Student: How does a nanobody grip a surface where greasy side chains lie among polar groups and exposed backbone?

Tutor: It has to cover the greasy parts while leaving the polar ones a partner, or access to water. Our target is a bacterial FHA domain-containing protein. The structures and binding outcomes we discuss are all computer predictions, not measurements.

Student: The target sequence is: MVKLVLSFQGVLVREYALDRPVLTIGRHQENDIVIDHMGVSGTHARVAVDGQSVILTDLRSTNGTYVNGHRVTEAELRPNDWISIGKHILTFKAGAR

The starting nanobody is: QVQLQESGGGLVQAGGSLRLSCAASGNIDGIQIMGWYRQAPGKEREFVAGIFSAGNTIYADSVKGRFTISRDNAKNTVYLQMNSLKPEDTAVYYCAVLKFGDDDFEPPKMYWGQGTQVTVSS

Predicted structure:
């Protein structure tokens, strides 16, 4: 099972199962993963599950999408990667349960 | 602008224990996560353990139950207690921190230590 674990200011907030082929991330309520913070674009990024691969794509966000402190346009996620969107962190978990 | 000083590596027999330390100094405001990565010869660097500023911990599956991460906030120091060590734990262990800037719009940055060798003999 693969999931994203959302945290803010060092506190775990919520978990999101990656249970469909594409999930969007952004400030707007229509996103699958909503981060309602002014540093986050309305539709900021997406995560696509393609078999064994999980691909993060930045959707031309204003402030960027970061994996382990490095700005990305597109990245294949590895277990325990830290995804930064604004000042929120999504931790990619795979393999466990 | 963040300096990381690792210590505690060495040679140990399988089944043994080591404790790694990493002290952060410099501009340490905004550090959200401190943790450890490792890199074995011929392999990519991999996550081992992390601790959030609020105390929550995360472990790689391969080390759960054997390794314990802890943090001394007063010293800005993270520790990795490694018990029941196996030859496959042999690697260079890197301290890492993820720091946000003061402004909501500043990019996050990951800082790395220089690494400390851990060698587990069979």

Numbering runs sequentially along each chain, with no antibody scheme. What touches what?

Tutor: The binder's Ile33 in CDR1 and Leu98 in CDR3 rest on the target's Trp82 and Ile89, both in strands. CDR2 meets the region around target Gly10, while CDR3 reaches target Tyr66, Ser84 and Lys87. From the framework, Phe47 lies against target Asn80 and Trp82, and Glu44 forms a salt bridge with target Arg78. Changes are always to the binder, and each round is compared with the working design, the best so far.

Student: Round one is Ile33Ala/Phe100Asp. What happens?

Tutor: Predicted binding is greatly reduced, and no reliable pose emerges. Ile33 originally covers target Trp82 and Ile89, while Phe100 in CDR3 covers Ser84, Lys87 and Ile89. Alanine offers less surface and aspartate brings charge to a greasy spot, so either could be responsible.

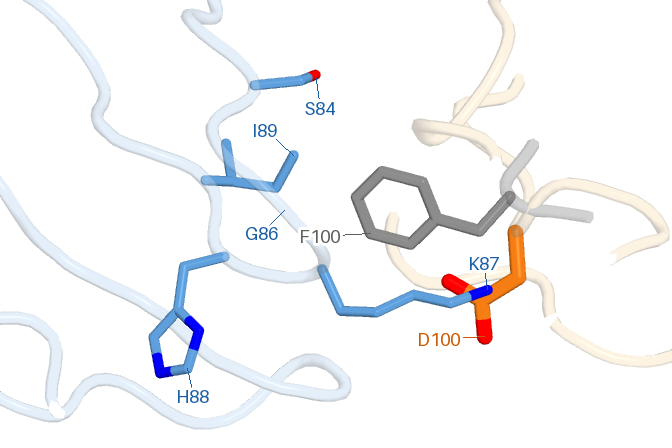
Phe100Asp near target Ser84, Lys87 and Ile89, with the old side chain gray, the new one orange and target residues blue. These views use one predicted model apiece and draw its polar contacts as dashes; the text follows the consensus of the predictions, so the two can differ.

Student: What about Phe52Tyr/Pro108Arg?

Tutor: It underperforms in silico, without a dependable pose. Phe52 in CDR2 normally sits against target Ser7 and Gly10, and Pro108 in CDR3 against Tyr66 and Ser84. The added hydroxyl may lack room, or the long, charged arginine may be a poor substitute for a compact ring.

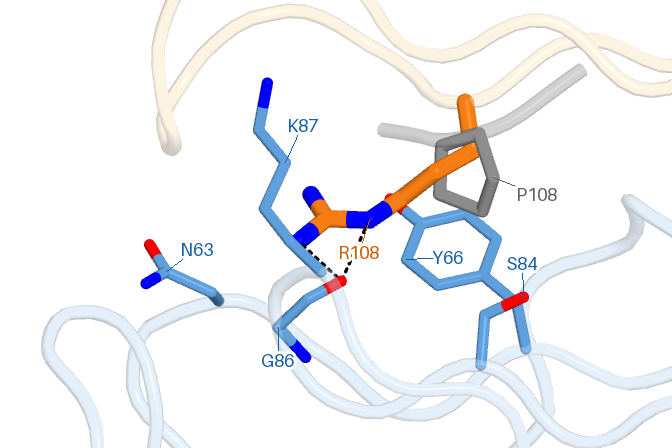
Pro108Arg near target Tyr66 and Ser84.

Student: And Phe52Trp/Asp102Trp?

Tutor: This pair is predicted to weaken binding, and its placement is uncertain. It enlarges the ring beside target Ser7 and Gly10, and adds bulk where CDR3's Asp102 makes a backbone hydrogen bond to target Lys87. We cannot separate the two effects.

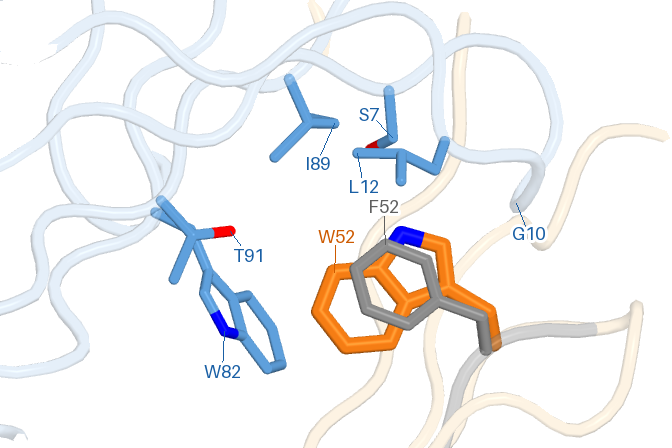
Phe52Trp near target Ser7, Gly10 and Leu12.

Student: How does Ile33Phe/Ala54Asp fare?

Tutor: It underperforms badly in silico, with no trustworthy pose. Phenylalanine may be too large for Ile33's place on target Trp82 and Ile89. Ala54 in CDR2 lies against target Gly10 and Val11, which offer an aspartate no positive charge to pair with.

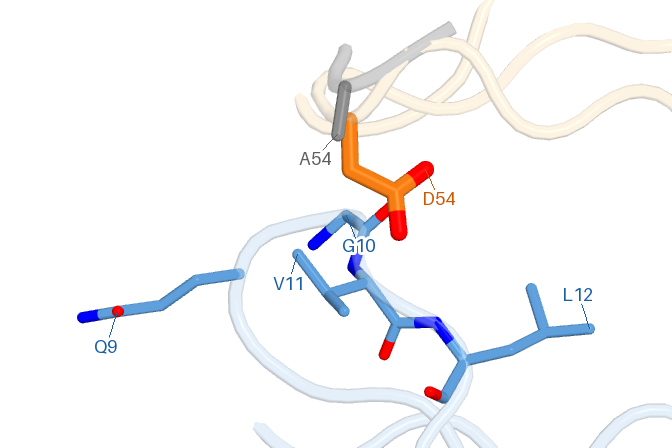
Ala54Asp, laid onto the earlier design's pose, near target Gly10 and Val11.

Student: What does Ala54Gly do?

Tutor: It is predicted to strengthen binding greatly, and it enters the working design. Alanine's contact with target Gly10 and Val11 gives way to a backbone-to-backbone hydrogen bond with Gly10. Removing the methyl group probably lets the loop approach or bend as that bond requires. Elsewhere, binder Gln32 gains contact with target Ile89, while binder Asp104 loses its salt bridge to Lys87.

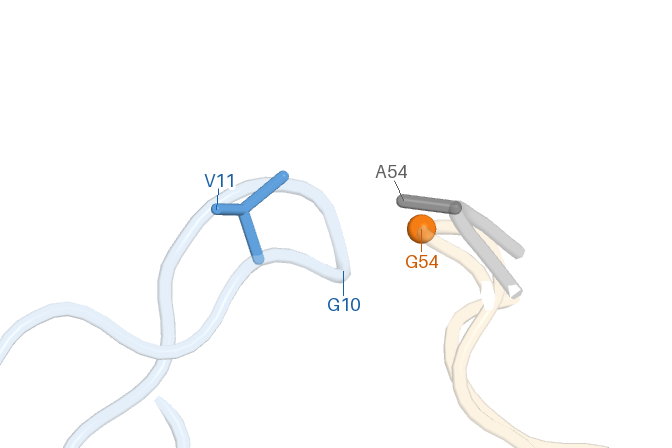
Ala54Gly beside target Gly10 and Val11.

Student: Round six tries Phe52Trp alone.

Tutor: Predicted binding is sharply reduced. Tryptophan still lies on target Ser7 and Gly10, but the new Gly54 hydrogen bond disappears, as does Gln32's contact with target Ile89. The larger ring plausibly props CDR2 away from the target's backbone.

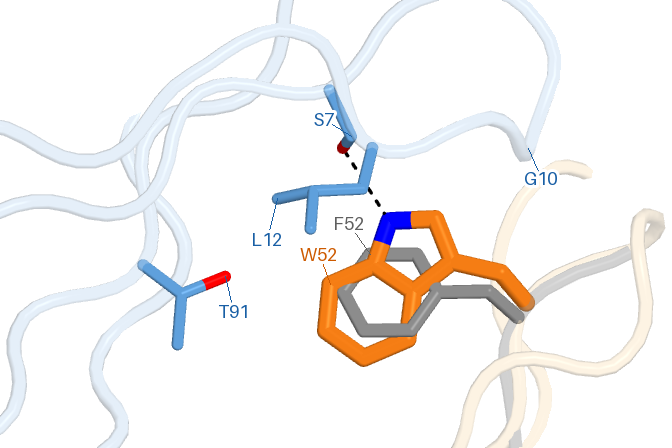
Phe52Trp beside target Ser7, Gly10 and Leu12.

Student: What comes of Asp102Gly/Pro108His?

Tutor: The pair is predicted to be very harmful, and no credible pose is found. Asp102 only grazes target Lys87 at this stage, whereas Pro108 sits against Tyr66 and Ser84. Trading away a proline and adding a glycine could both loosen CDR3, making it costlier to hold in place.

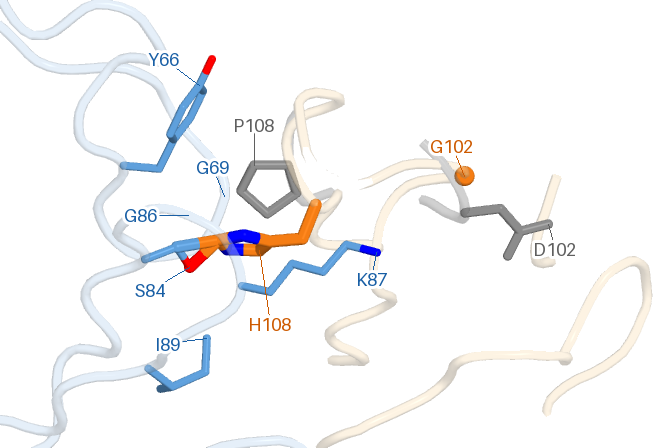
Asp102Gly/Pro108His near target Tyr66, Ser84 and Lys87.

Student: And Phe100Val/Asp104Ala?

Tutor: That outperforms the working design in silico, so both changes are carried forward. Valine gives up phenylalanine's contact with target Ser84 but keeps Lys87 and Ile89. Asp104 in CDR3 has only a marginal contact left with Lys87, and alanine settles against target Gly39 instead. The backbone hydrogen bond to Lys87 passes from binder Gly101 to Asp102, and Gln32 picks up contact with target Gln9. Smaller nonpolar side chains may seat the loop better, though neither change can claim the credit alone.

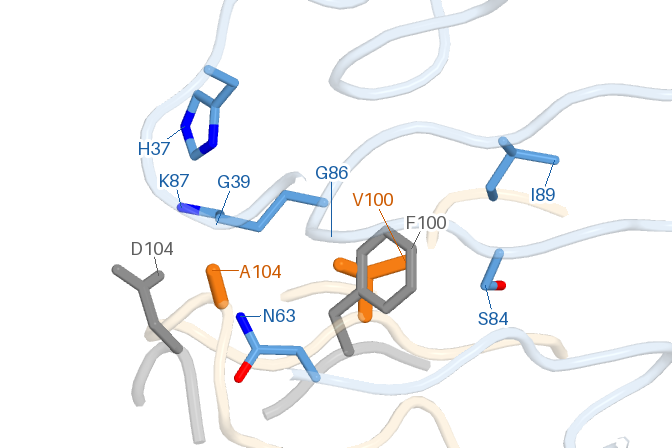
Phe100Val/Asp104Ala near target Gly39, Lys87 and Ile89.

Student: What is the effect of Tyr59Phe?

Tutor: Predicted binding is essentially unchanged, so we keep tyrosine. Either ring at this CDR2 position only skims target Asn80 and Lys93, which suggests the hydroxyl does little at the interface.

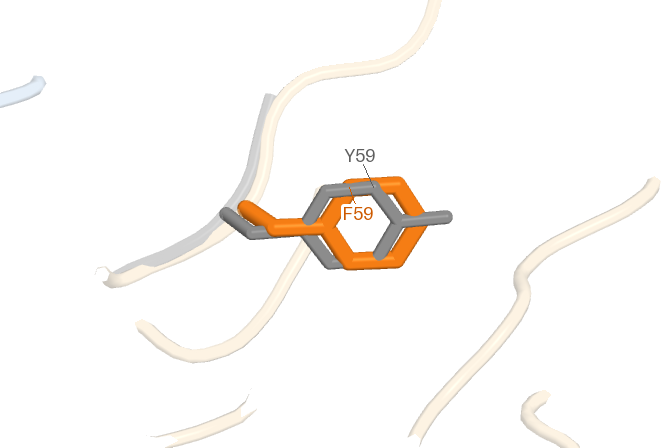
Tyr59Phe, with no target residue close enough to be drawn.

Student: Round ten is Ile33Tyr/Pro107Val.

Tutor: It is predicted to weaken binding severely, leaving the pose unresolved. Tyrosine puts a large ring with a polar tip where Ile33 meets target Trp82 and Ile89. Valine replaces the CDR3 proline that rests on target Tyr66. Either could spoil a close fit.

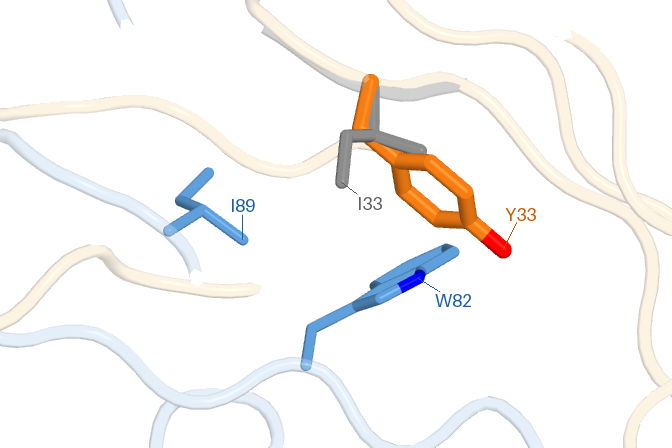
Ile33Tyr, laid onto the earlier design's pose, beside target Trp82 and Ile89.

Student: How about Ser53Phe/Val100Met?

Tutor: This variant underperforms by a wide margin in silico. At CDR2 position 53, phenylalanine has only the faint contact with target Gln9 and Gly10 that serine has. Methionine keeps valine's contacts with target Lys87 and Ile89 and adds Ser84. These contacts do not explain the loss.

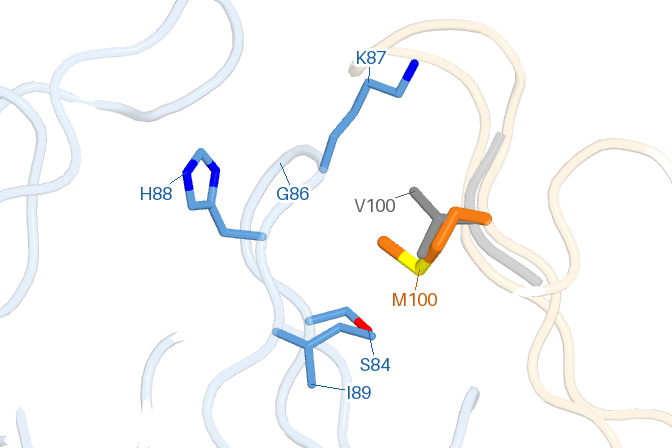
Val100Met near target Ser84, Lys87 and Ile89.

Student: What happens with Ile33Val/Pro108Lys?

Tutor: Predicted binding is much reduced, with no convincing pose. Valine is one carbon short of isoleucine and may cover target Trp82 and Ile89 less well. Lysine puts a flexible, charged chain where proline meets Tyr66 and Ser84. Since they come together, we cannot say whether valine alone is tolerated.

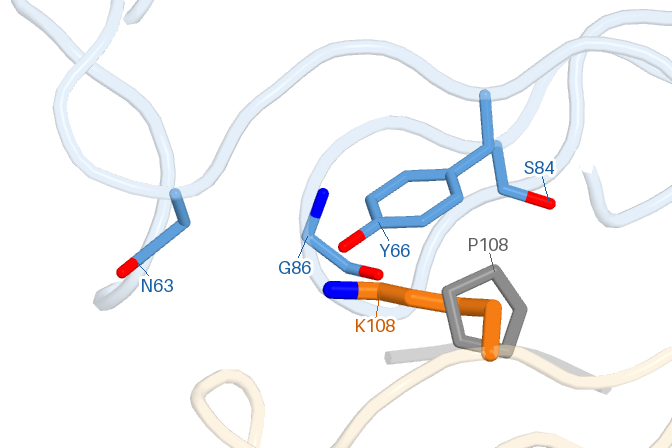
Pro108Lys near target Tyr66 and Ser84.

Student: And Gln32Asn/Val100Asp?

Tutor: They are predicted to be very harmful together, and the binder finds no settled position. Gln32 in CDR1 touches target Gln9 and Ile89, which the shorter asparagine may struggle to reach. Aspartate might seem to suit nearby Lys87, but valine's partners are that lysine and the nonpolar Ile89, and burying a charge against the latter would be costly.

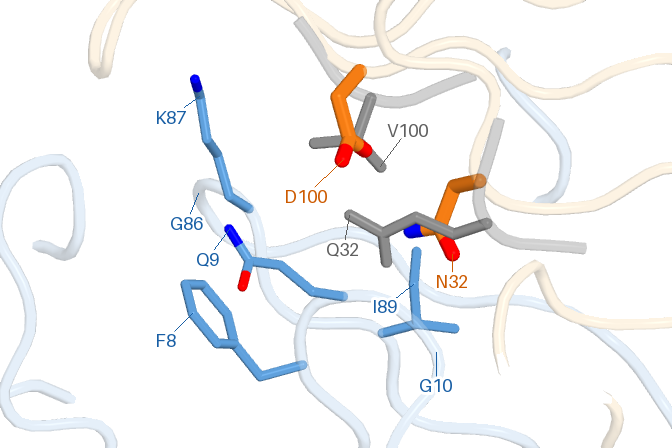
Gln32Asn/Val100Asp near target Gln9, Lys87 and Ile89.

Student: What does Gly101Ser/Asp102Glu give?

Tutor: This CDR3 pair is predicted to be harmless, though no real gain, and is not adopted. Serine, like glycine, hardly meets target Lys87. Glutamate preserves aspartate's hydrogen bond to that lysine, which makes sense because the bond uses the binder's backbone.

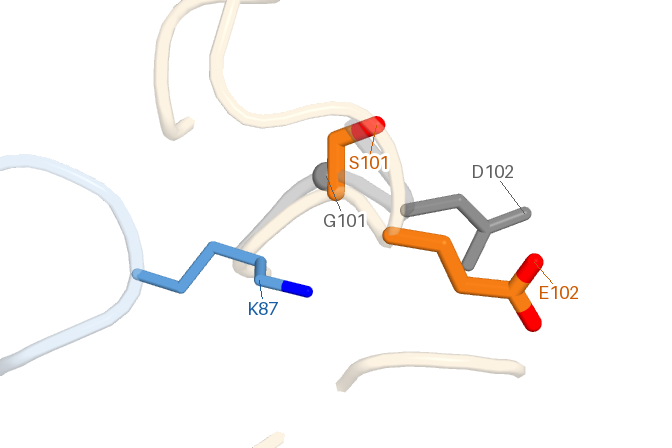
Gly101Ser/Asp102Glu beside target Lys87.

Student: Round fifteen is Pro107Leu.

Tutor: On its own, it is predicted to weaken binding greatly. Proline lies against target Tyr66, while the larger leucine scarcely reaches it. Proline rings stack well on aromatic faces and also restrict the backbone, so shape probably matters more here than greasiness.

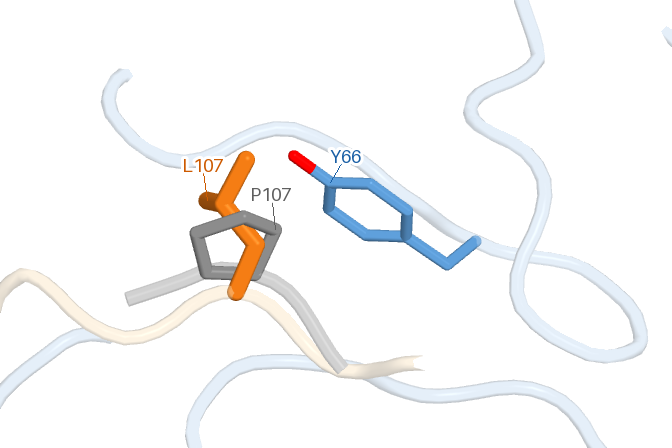
Pro107Leu beside target Tyr66.

Student: How does Asn56Asp compare?

Tutor: Predicted binding stays about the same, and asparagine remains. These similarly shaped side chains both rest on target Leu12 from CDR2, so the charge seems tolerated. Binder Gln32 gains hydrogen bonds to the backbone of target Gln9 and Gly10, without a clear overall benefit.

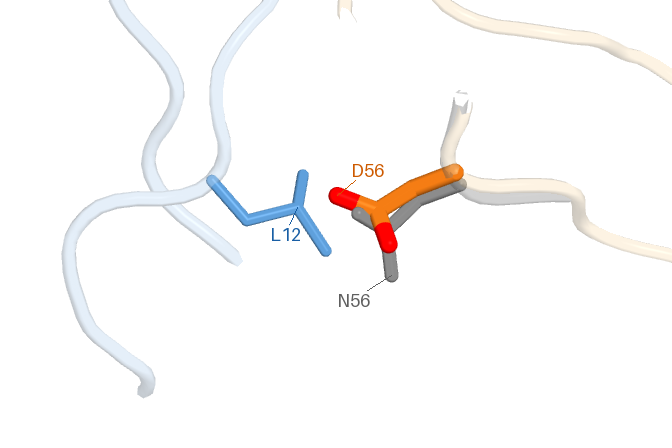
Asn56Asp beside target Leu12.

Student: What about Gly54Arg/Gly101Ser?

Tutor: It underperforms heavily in silico. Arginine lies against target Gly10 and Val11, as alanine does at the start, and glycine's backbone hydrogen bond is gone. A new bond from binder Gln32 to the Gly10 backbone does not compensate. Ser101 still only brushes target Lys87 and is tolerated in round fourteen, so arginine is the likelier cause.

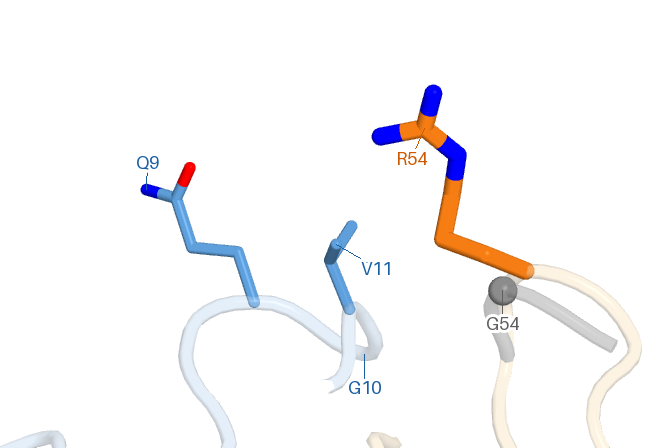
Gly54Arg near target Gln9, Gly10 and Val11.

Student: And Ile58Gln/Phe105Ser?

Tutor: Predicted binding is improved, and both changes join the working design. By now, Ile58 in CDR2 makes only glancing contact with target Asn80, Trp82, Thr91 and Lys93. Glutamine lies against Trp82 and hydrogen-bonds to it, to Asn80 and to the Asn80 backbone. In CDR3, position 105 stays on the fringe of target Asn63 with either side chain. Binder Gln32 trades its Ile89 contact for a bond to the target's Gly10 backbone. Glutamine's amide, both donor and acceptor, is a plausible source of the gain, but removing a little-used phenylalanine may also help.

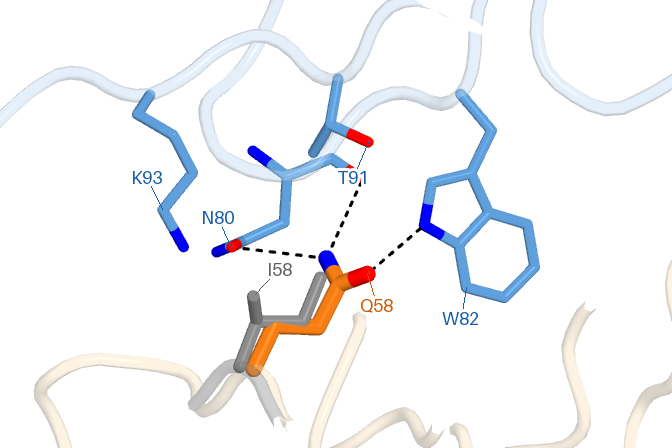
Ile58Gln near target Asn80, Trp82, Thr91 and Lys93.

Student: What is the outcome of Gly101Gln/Pro108Leu?

Tutor: The pair is predicted to be strongly harmful. Gln101 has no lasting target contact, where glycine grazes Lys87. Leu108 leaves proline's partner Tyr66 and lies on target Ser84, Lys87 and Ile89. Binder Val100 loses Ile89, Asp102 loses its bond to Lys87, and Ala104 leaves Gly39. New contacts form, from binder Gln32 to Ile89, Tyr37 to Asn68 and the Ala104 backbone to Asn63, but CDR3 appears to have shifted into a poorer arrangement.

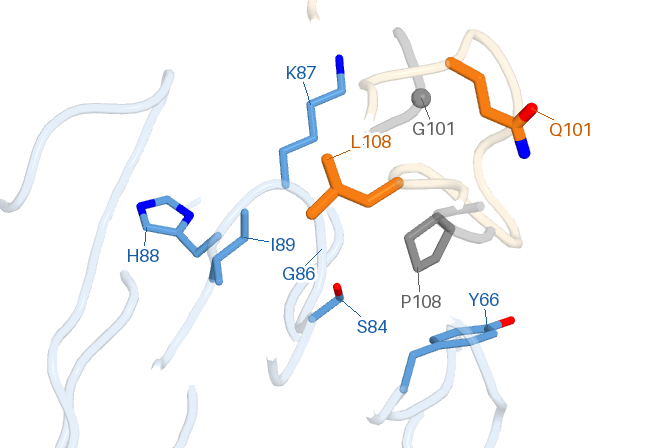
Gly101Gln/Pro108Leu near target Tyr66, Ser84, Lys87 and Ile89.

Student: Which design is best overall?

Tutor: The one from round eighteen, carrying Ala54Gly/Ile58Gln/Phe100Val/Asp104Ala/Phe105Ser. It far outperforms the start in silico, and its interface is modelled with confidence.

Its sequence is: QVQLQESGGGLVQAGGSLRLSCAASGNIDGIQIMGWYRQAPGKEREFVAGIFSGGNTQYADSVKGRFTISRDNAKNTVYLQMNSLKPEDTAVYYCAVLKVGDDASEPPKMYWGQGTQVTVSS

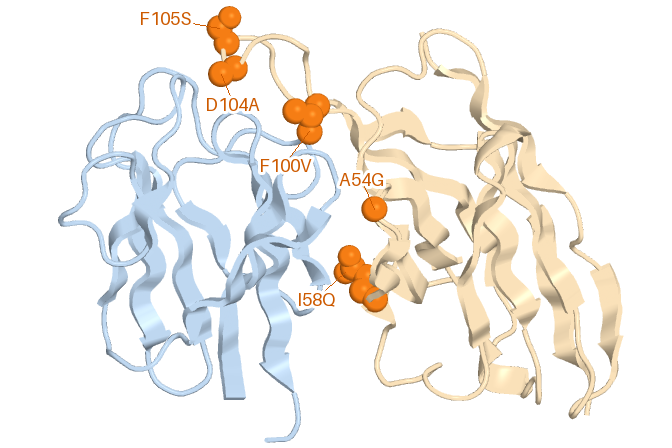
The whole final complex, with the target pale blue, the binder pale orange and side chains that differ from the start as orange spheres.

Student: So what does this target want from a binder?

Tutor: The predictions favor nonpolar cover over target Trp82 and Ile89, supplied by binder Ile33 and Leu98, with Tyr37, Phe47 and Met110 also on the tryptophan. At the edge of that patch, they favor a polar Gln58 bonding to target Asn80 and Trp82. Binder Glu44 keeps its salt bridge to Arg78, though no round tests it.

Around target Gly10, they favor a close backbone approach: glycine at binder position 54, phenylalanine at 52, and Gln32 within reach of the target's backbone. In CDR3, they favor prolines at 107 and 108 against target Tyr66, a compact nonpolar residue at 100 against Lys87 and Ile89, and alanine at 104 near Gly39. Binder positions 56, 59, 101 and 102 accept the conservative swaps tried.

The clearest things to avoid are tryptophan at 52, a side chain at 54 and leucine at 107. Replacing Ile33 or Pro108, or putting aspartate at 100, also accompanies weaker predicted binding every time, but always alongside another change, so those warnings are less certain.